# Editing a helical minibinder against CheD

The starting design is a 75-residue minibinder with three helices and no reliably predicted position on its target, the probable chemoreceptor glutamine deamidase CheD from Pirellulales.

Target sequence: MTATLTTRRPETTVGMGQIAVLTGDERASAVLGSCVGVAIYDETKKLGALAHVVLPTSAGRPGTPGKFVDTAITWMLNELRSRGADPRKLRCKLTGGATMFAANGPFQIGQQNIDATRQALAAANVRIVAEHLGGAKGRRITFECDAFTIVVESAGETSVTL

Starting design: SMFEEAIRLSLRAIAKFPPRQRRVLLRLFRKSLRRVANSTLDDEEKAVILLNIPVEDQWDVREAAREAEAERRSQ

This is the structural model for those sequences.
């Protein structure tokens, strides 16, 4: 499994630290715990990307762009622009960022990822139009590039469409 | 290392659960630990996985808990 998926199959599984770029009717899925699923897209170009981001900041550490919030968002914006996206039309939907072990421990990776992601998107002037974040349960998400919807599934809960 | 710290924090967190849930979580933790320890993932990725029992294992928690409860009641 490569760090960046460029497959054209109907549904691409996006693993930790990976980013999928999608066009047309392509779909991408991910399973999220404390990781954040970042979907950025341009509806007018039928173009989007889904990142499975693991940690809030690179802090100079090596890794694939999708591993860290700061490198993932930078990479996604550059890639979408190179494919013709209008930066003023980019929209984002966010999912994930759970705290899998309860609650008051010192180790809040989910919330740290959420906070870092909001900060990076605000700095890039990318509007967040829908969210399903936090909580204590993992999520399976499916992002559809045609409709730009994200279906969110959690154990024991009715699915939500963003 | 972050991996070693994640082990310690995970065990501490699991210890705070009620006994029935604790047994299930320890089983899932040991399964995840074996999988992660044998991987080529870096220190931080291993830590993240341990602190977030993979979703497949998480969804097995309810089924394993029901099985453990049914077994206890039958004894």

Structures and outcomes alike are computed, so each verdict reflects a modelled interface rather than an experiment. Each variant is made from, and compared with, the best design so far, called the template. All edits are to the binder.

## 1. R62->G

R62 lies in helix 3, with no known partner on the target. Replacing it with glycine leaves predicted binding about the same. The binder's position stays uncertain, and the arginine appears to contribute little at this stage.

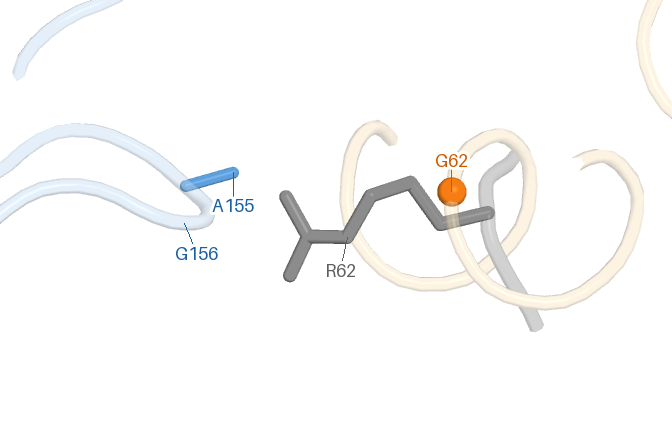
R62->G near target A155 and G156, with the old side chain in gray, the new residue in orange and the target's residues in blue. Only one of the repeated predictions is pictured each time, with dashes for its possible hydrogen bonds; the text follows the consensus of the predictions, so the two can differ.

## 2. I14->K + E45->D

These edits put a charge in helix 1 and shorten an acidic side chain in helix 3, at sites without assignable contacts. The variant is predicted to bind more weakly. No dependable pose explains this, though losing the isoleucine might disturb packing between the helices.

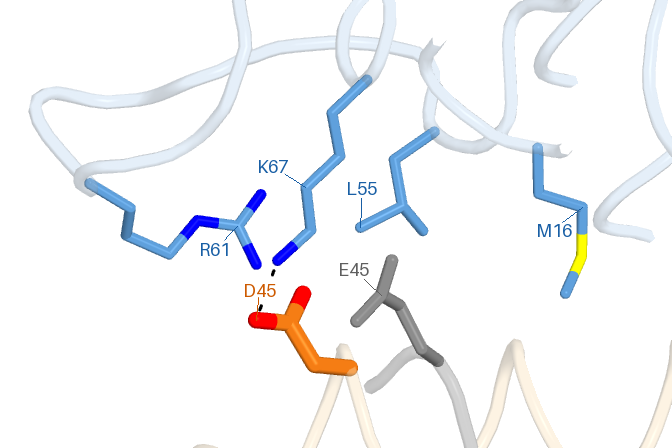
E45->D with target M16, L55, R61 and K67.

## 3. L9->A + L51->K

Two leucines with unknown partners change, one to a small residue in helix 1 and the other to a charged one in helix 3. Weaker binding is predicted. The pose remains unresolved; lost hydrophobic surface is a plausible cause, but neither edit can be singled out.

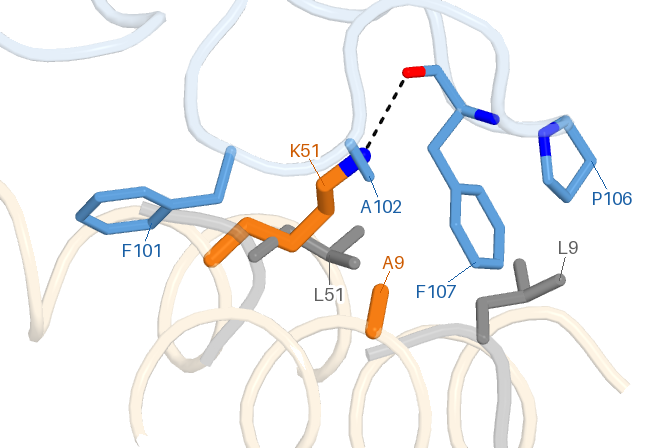
L9->A + L51->K with target F101, A102, P106 and F107.

## 4. L51->E

Here L51 alone changes, becoming acidic. This variant is predicted to bind more weakly than the template. Its contacts cannot be assigned, but both variants with a charge at position 51 lose ground, suggesting that the site favors a nonpolar side chain.

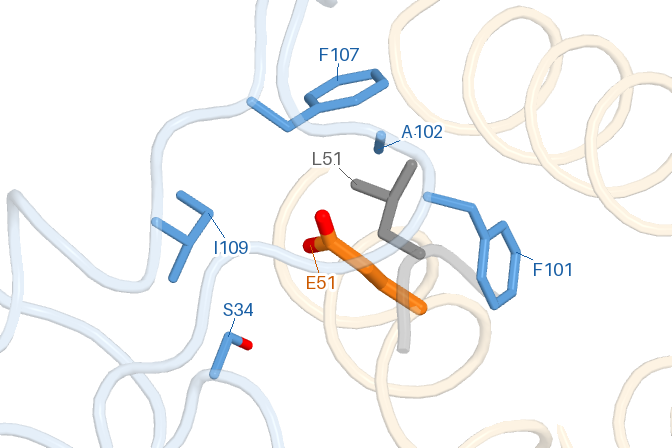
L51->E with target S34, F101, A102, F107 and I109.

## 5. E45->K + L50->I

A charge reversal accompanies a change in side-chain branching, both at helix 3 sites with undefined contacts. The prediction is for weaker binding. Either the positive charge or isoleucine's lower helix propensity could be responsible, and the modelled complex is too uncertain to decide.

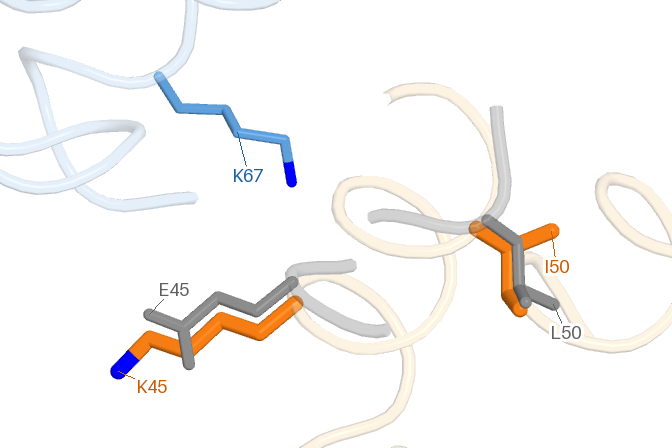
E45->K + L50->I near target K67, with the old binder laid onto the new pose.

## 6. E45->W + N52->L

Two polar residues of helix 3, neither with an established partner, become hydrophobic. The resulting design is predicted to bind more weakly. It finds no settled position, so extra nonpolar surface does not seem sufficient to anchor this binder.

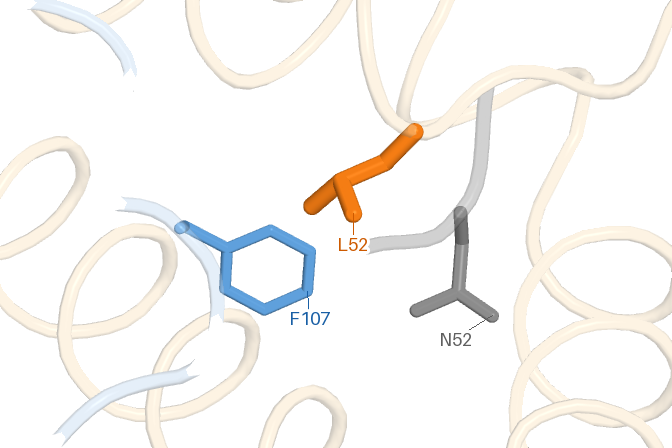
N52->L near target F107, with the old binder superimposed on the new pose.

## 7. E44->M + I49->E

This pair effectively moves an acidic group along helix 3, between sites whose contacts are unknown. Predicted binding weakens. The pose is again unreliable, although a glutamate replacing isoleucine would be costly if it had to be buried.

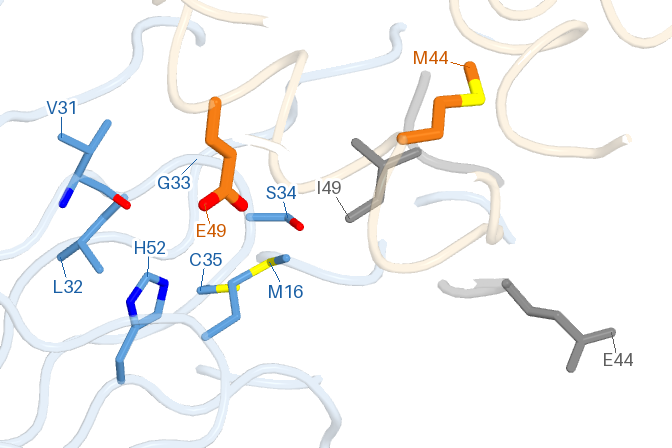
E44->M + I49->E near target M16, V31 to C35 and H52, with the old binder overlaid on the new pose.

## 8. L25->I

L25 in helix 2, with no identifiable target contact, becomes its isomer. Predicted binding is essentially unchanged. The binder remains unplaced, and the swap probably preserves enough size and hydrophobicity to matter little.

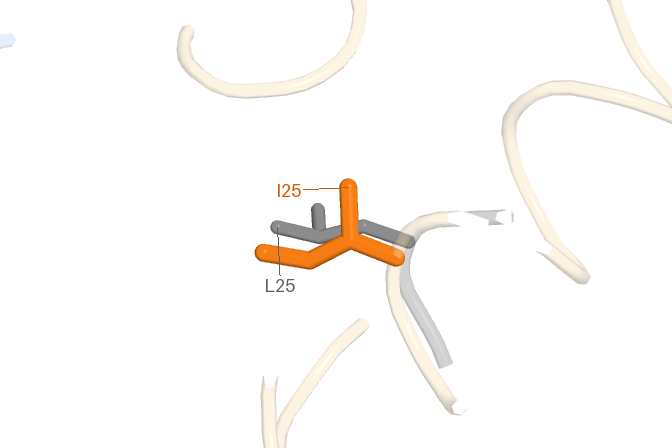
L25->I, with the old binder laid onto the new pose and no target residue near enough to draw.

## 9. N52->R

N52 in helix 3, its partners undetermined, gives way to a long, positively charged side chain. The variant is predicted to bind about as tightly as the template, which is still the starting design. No trustworthy contacts are available to explain the tolerance.

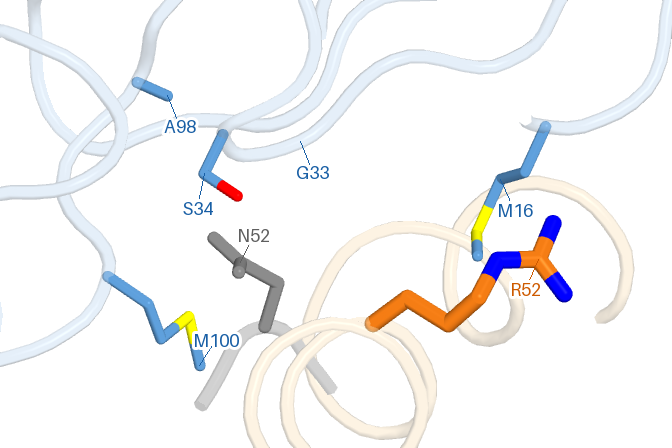
N52->R with target M16, G33, S34, A98 and M100.

## 10. L9->V + E67->R

A smaller hydrophobic residue enters helix 1 and a charge is reversed in helix 3; neither old residue has defined contacts. This variant is predicted to bind more tightly and becomes the template, carrying both edits forward.

A credible pose now emerges. Binder V9 rests against target P106 and F107, a nonpolar patch suited to valine, while binder R67 makes no consistent target contact. The valine offers the more direct explanation, but arginine could act through overall charge or helix stability, and the two edits are not tested apart.

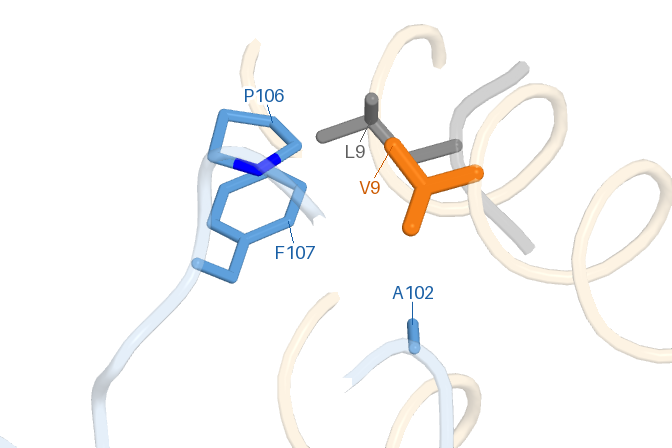
L9->V with target A102, P106 and F107.

## 11. P54->L

P54 sits within helix 3, against the target's loop residues M100 and F101. With leucine in its place, the design is predicted to bind far more tightly and becomes the new template.

L54 contacts target F101, and the binder shifts. Binder V9 gives up target P106 and gains F101, while binder E44 and E45 reach target I109 and R61, respectively. Packing is lost between binder V48 and target V54, and between binder N52 and target G33. Proline lacks the backbone hydrogen needed for regular helical bonding, so replacing it may let helix 3 seat better while presenting a hydrophobic side chain to the aromatic ring.

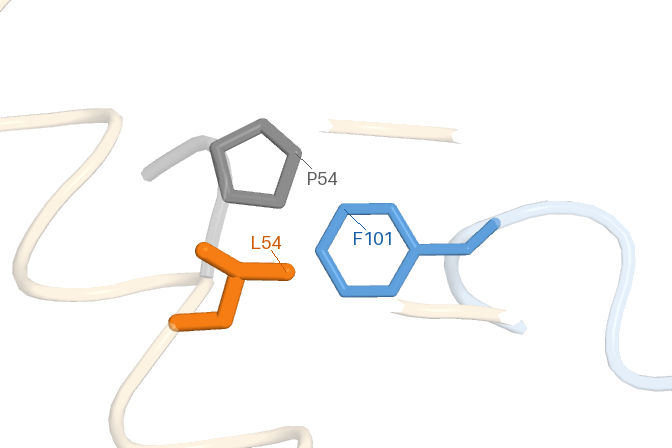
P54->L beside target F101, with the old binder superimposed on the new pose.

## 12. M2->Q

M2, at the start of helix 1, lies against target F107. Glutamine makes no appreciable difference to predicted binding, and the template stands. Q2 meets the same ring, suggesting that a polar side chain of similar length serves equally well here.

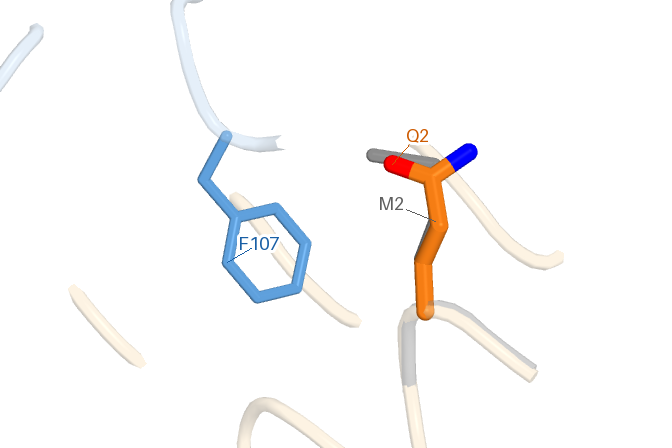
M2->Q beside target F107.

## 13. Q58->M

Q58 in helix 3 touches target F101. The methionine variant is predicted to bind about as well and is not retained. M58 has no stable target contact, and binder A47 loses target F107, so both contacts appear dispensable.

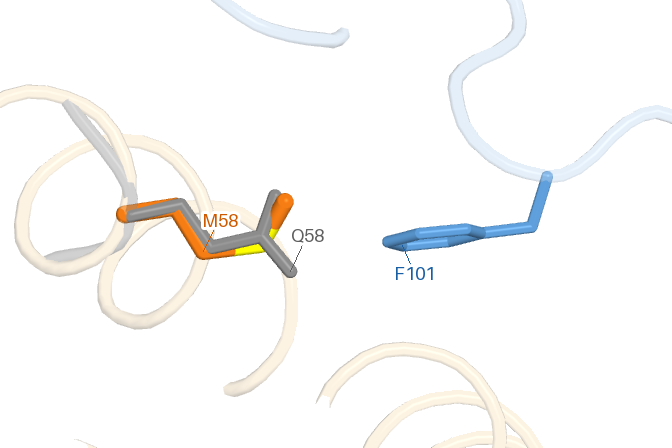
Q58->M with target F101.

## 14. V55->A

V55 in helix 3 nestles among target G33, M100 and F101. Trimmed to alanine, it yields a design predicted to bind more weakly, and valine stays.

A55 only grazes target V31 and G33. Elsewhere, binder M2 gains target F101 and I109, and binder E5 gains F101, but binder A6 and A47 lose F107 and binder A13 loses F101. Valine's branched side chain probably fills a space between two target loops that alanine cannot span.

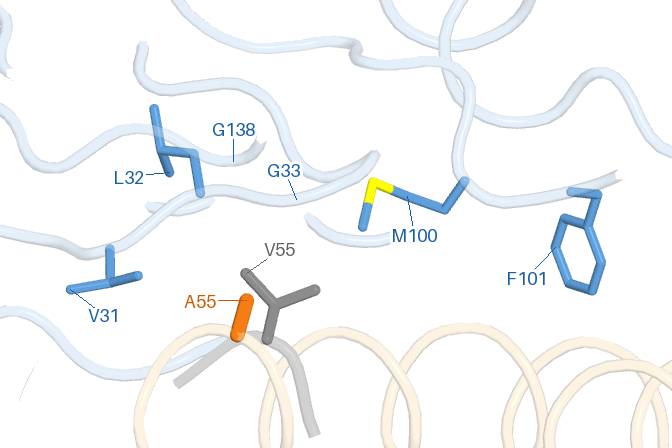
V55->A with target V31, L32, G33, M100, F101 and G138.

## 15. A13->V + I53->Y

A13 in helix 1 contacts target F101, while I53 in helix 3 only brushes target M16. Enlarging both leaves predicted binding much the same, and neither edit is kept. V13 still meets F101 and Y53 settles against M16, but binder A6 loses target F107 and binder E44 loses target I109. The gains and losses may cancel.

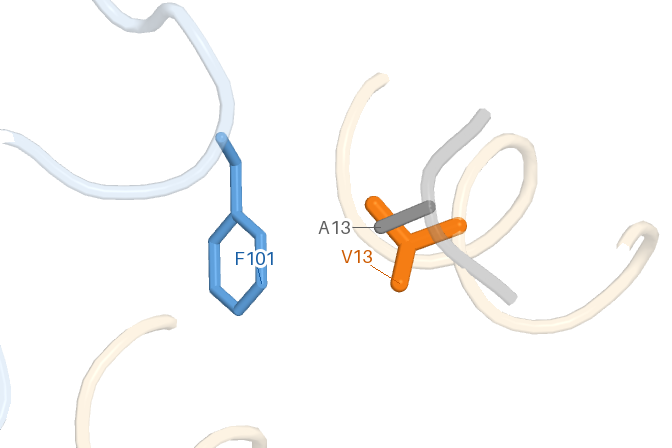
A13->V beside target F101.

## 16. I53->M

I53, in marginal contact with target M16, now changes alone to flexible methionine. The prediction is level with the template, which is retained. M53 makes fuller contact with M16, as tyrosine does, suggesting that extra packing from this position adds little.

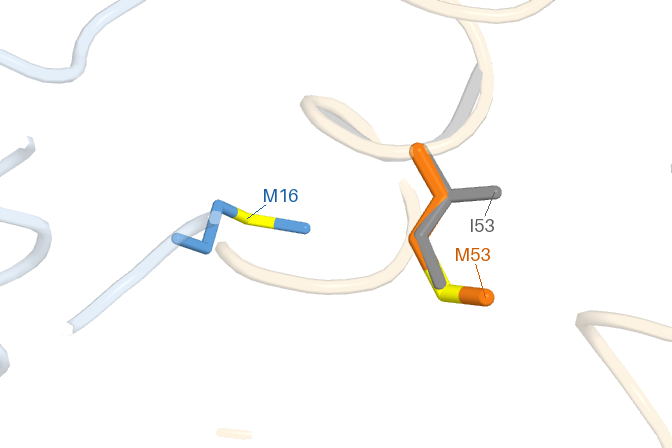
I53->M beside target M16.

## 17. E5->D

E5 in helix 1 leans on target F107. Shortening it to aspartate has no clear effect on predicted binding, so the template is unchanged. D5 holds no lasting target contact, and binder A6 also loses F107, implying that these contacts are secondary.

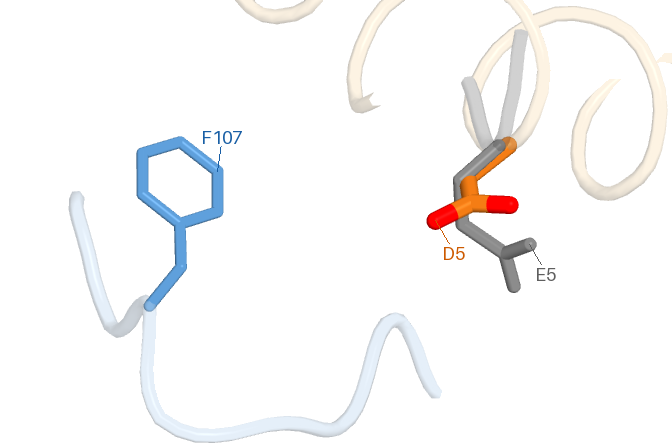
E5->D with target F107.

## The best design and what the target favors

The best design is variant 11, which carries L9->V + P54->L + E67->R. It has a confidently modelled interface and is predicted to bind far more tightly than the starting design.

Final sequence: SMFEEAIRVSLRAIAKFPPRQRRVLLRLFRKSLRRVANSTLDDEEKAVILLNILVEDQWDVREAARRAEAERRSQ

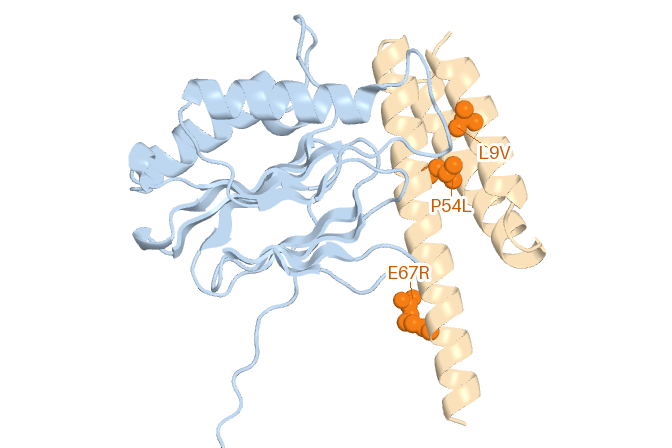
The final complex, with the target in pale blue, the binder in pale orange and side chains that differ from the start as orange spheres.

The predictions favor a nonpolar face around target M100, F101 and F107. Helix 3 supplies most of it through L51, L54 and V55, supported by V9 and A13 from helix 1. Single edits give the clearest guidance: leucine over proline at 54, valine over alanine at 55, and leucine over glutamate at 51.

Polar contacts flank this face. Binder D42 and E44 form salt bridges with target R61, binder E45 pairs with target K67, and binder N52 hydrogen-bonds to target G33 and S34. Further packing joins binder V48 to target L55 and I109, binder I49 to target M16, and binder W59 to target V31, R140, E153 and S154. These roles are less certain: positions 44, 45 and 49 change only in paired edits, arginine is tolerated at 52 before a pose emerges, and 42, 48 and 59 are untested.

On balance, the predictions favor keeping the acidic cluster and avoiding proline at 54, charge at 51 or a smaller side chain at 55. Positions 2, 5, 13, 53 and 58 accept the edits tried, with no predicted gain.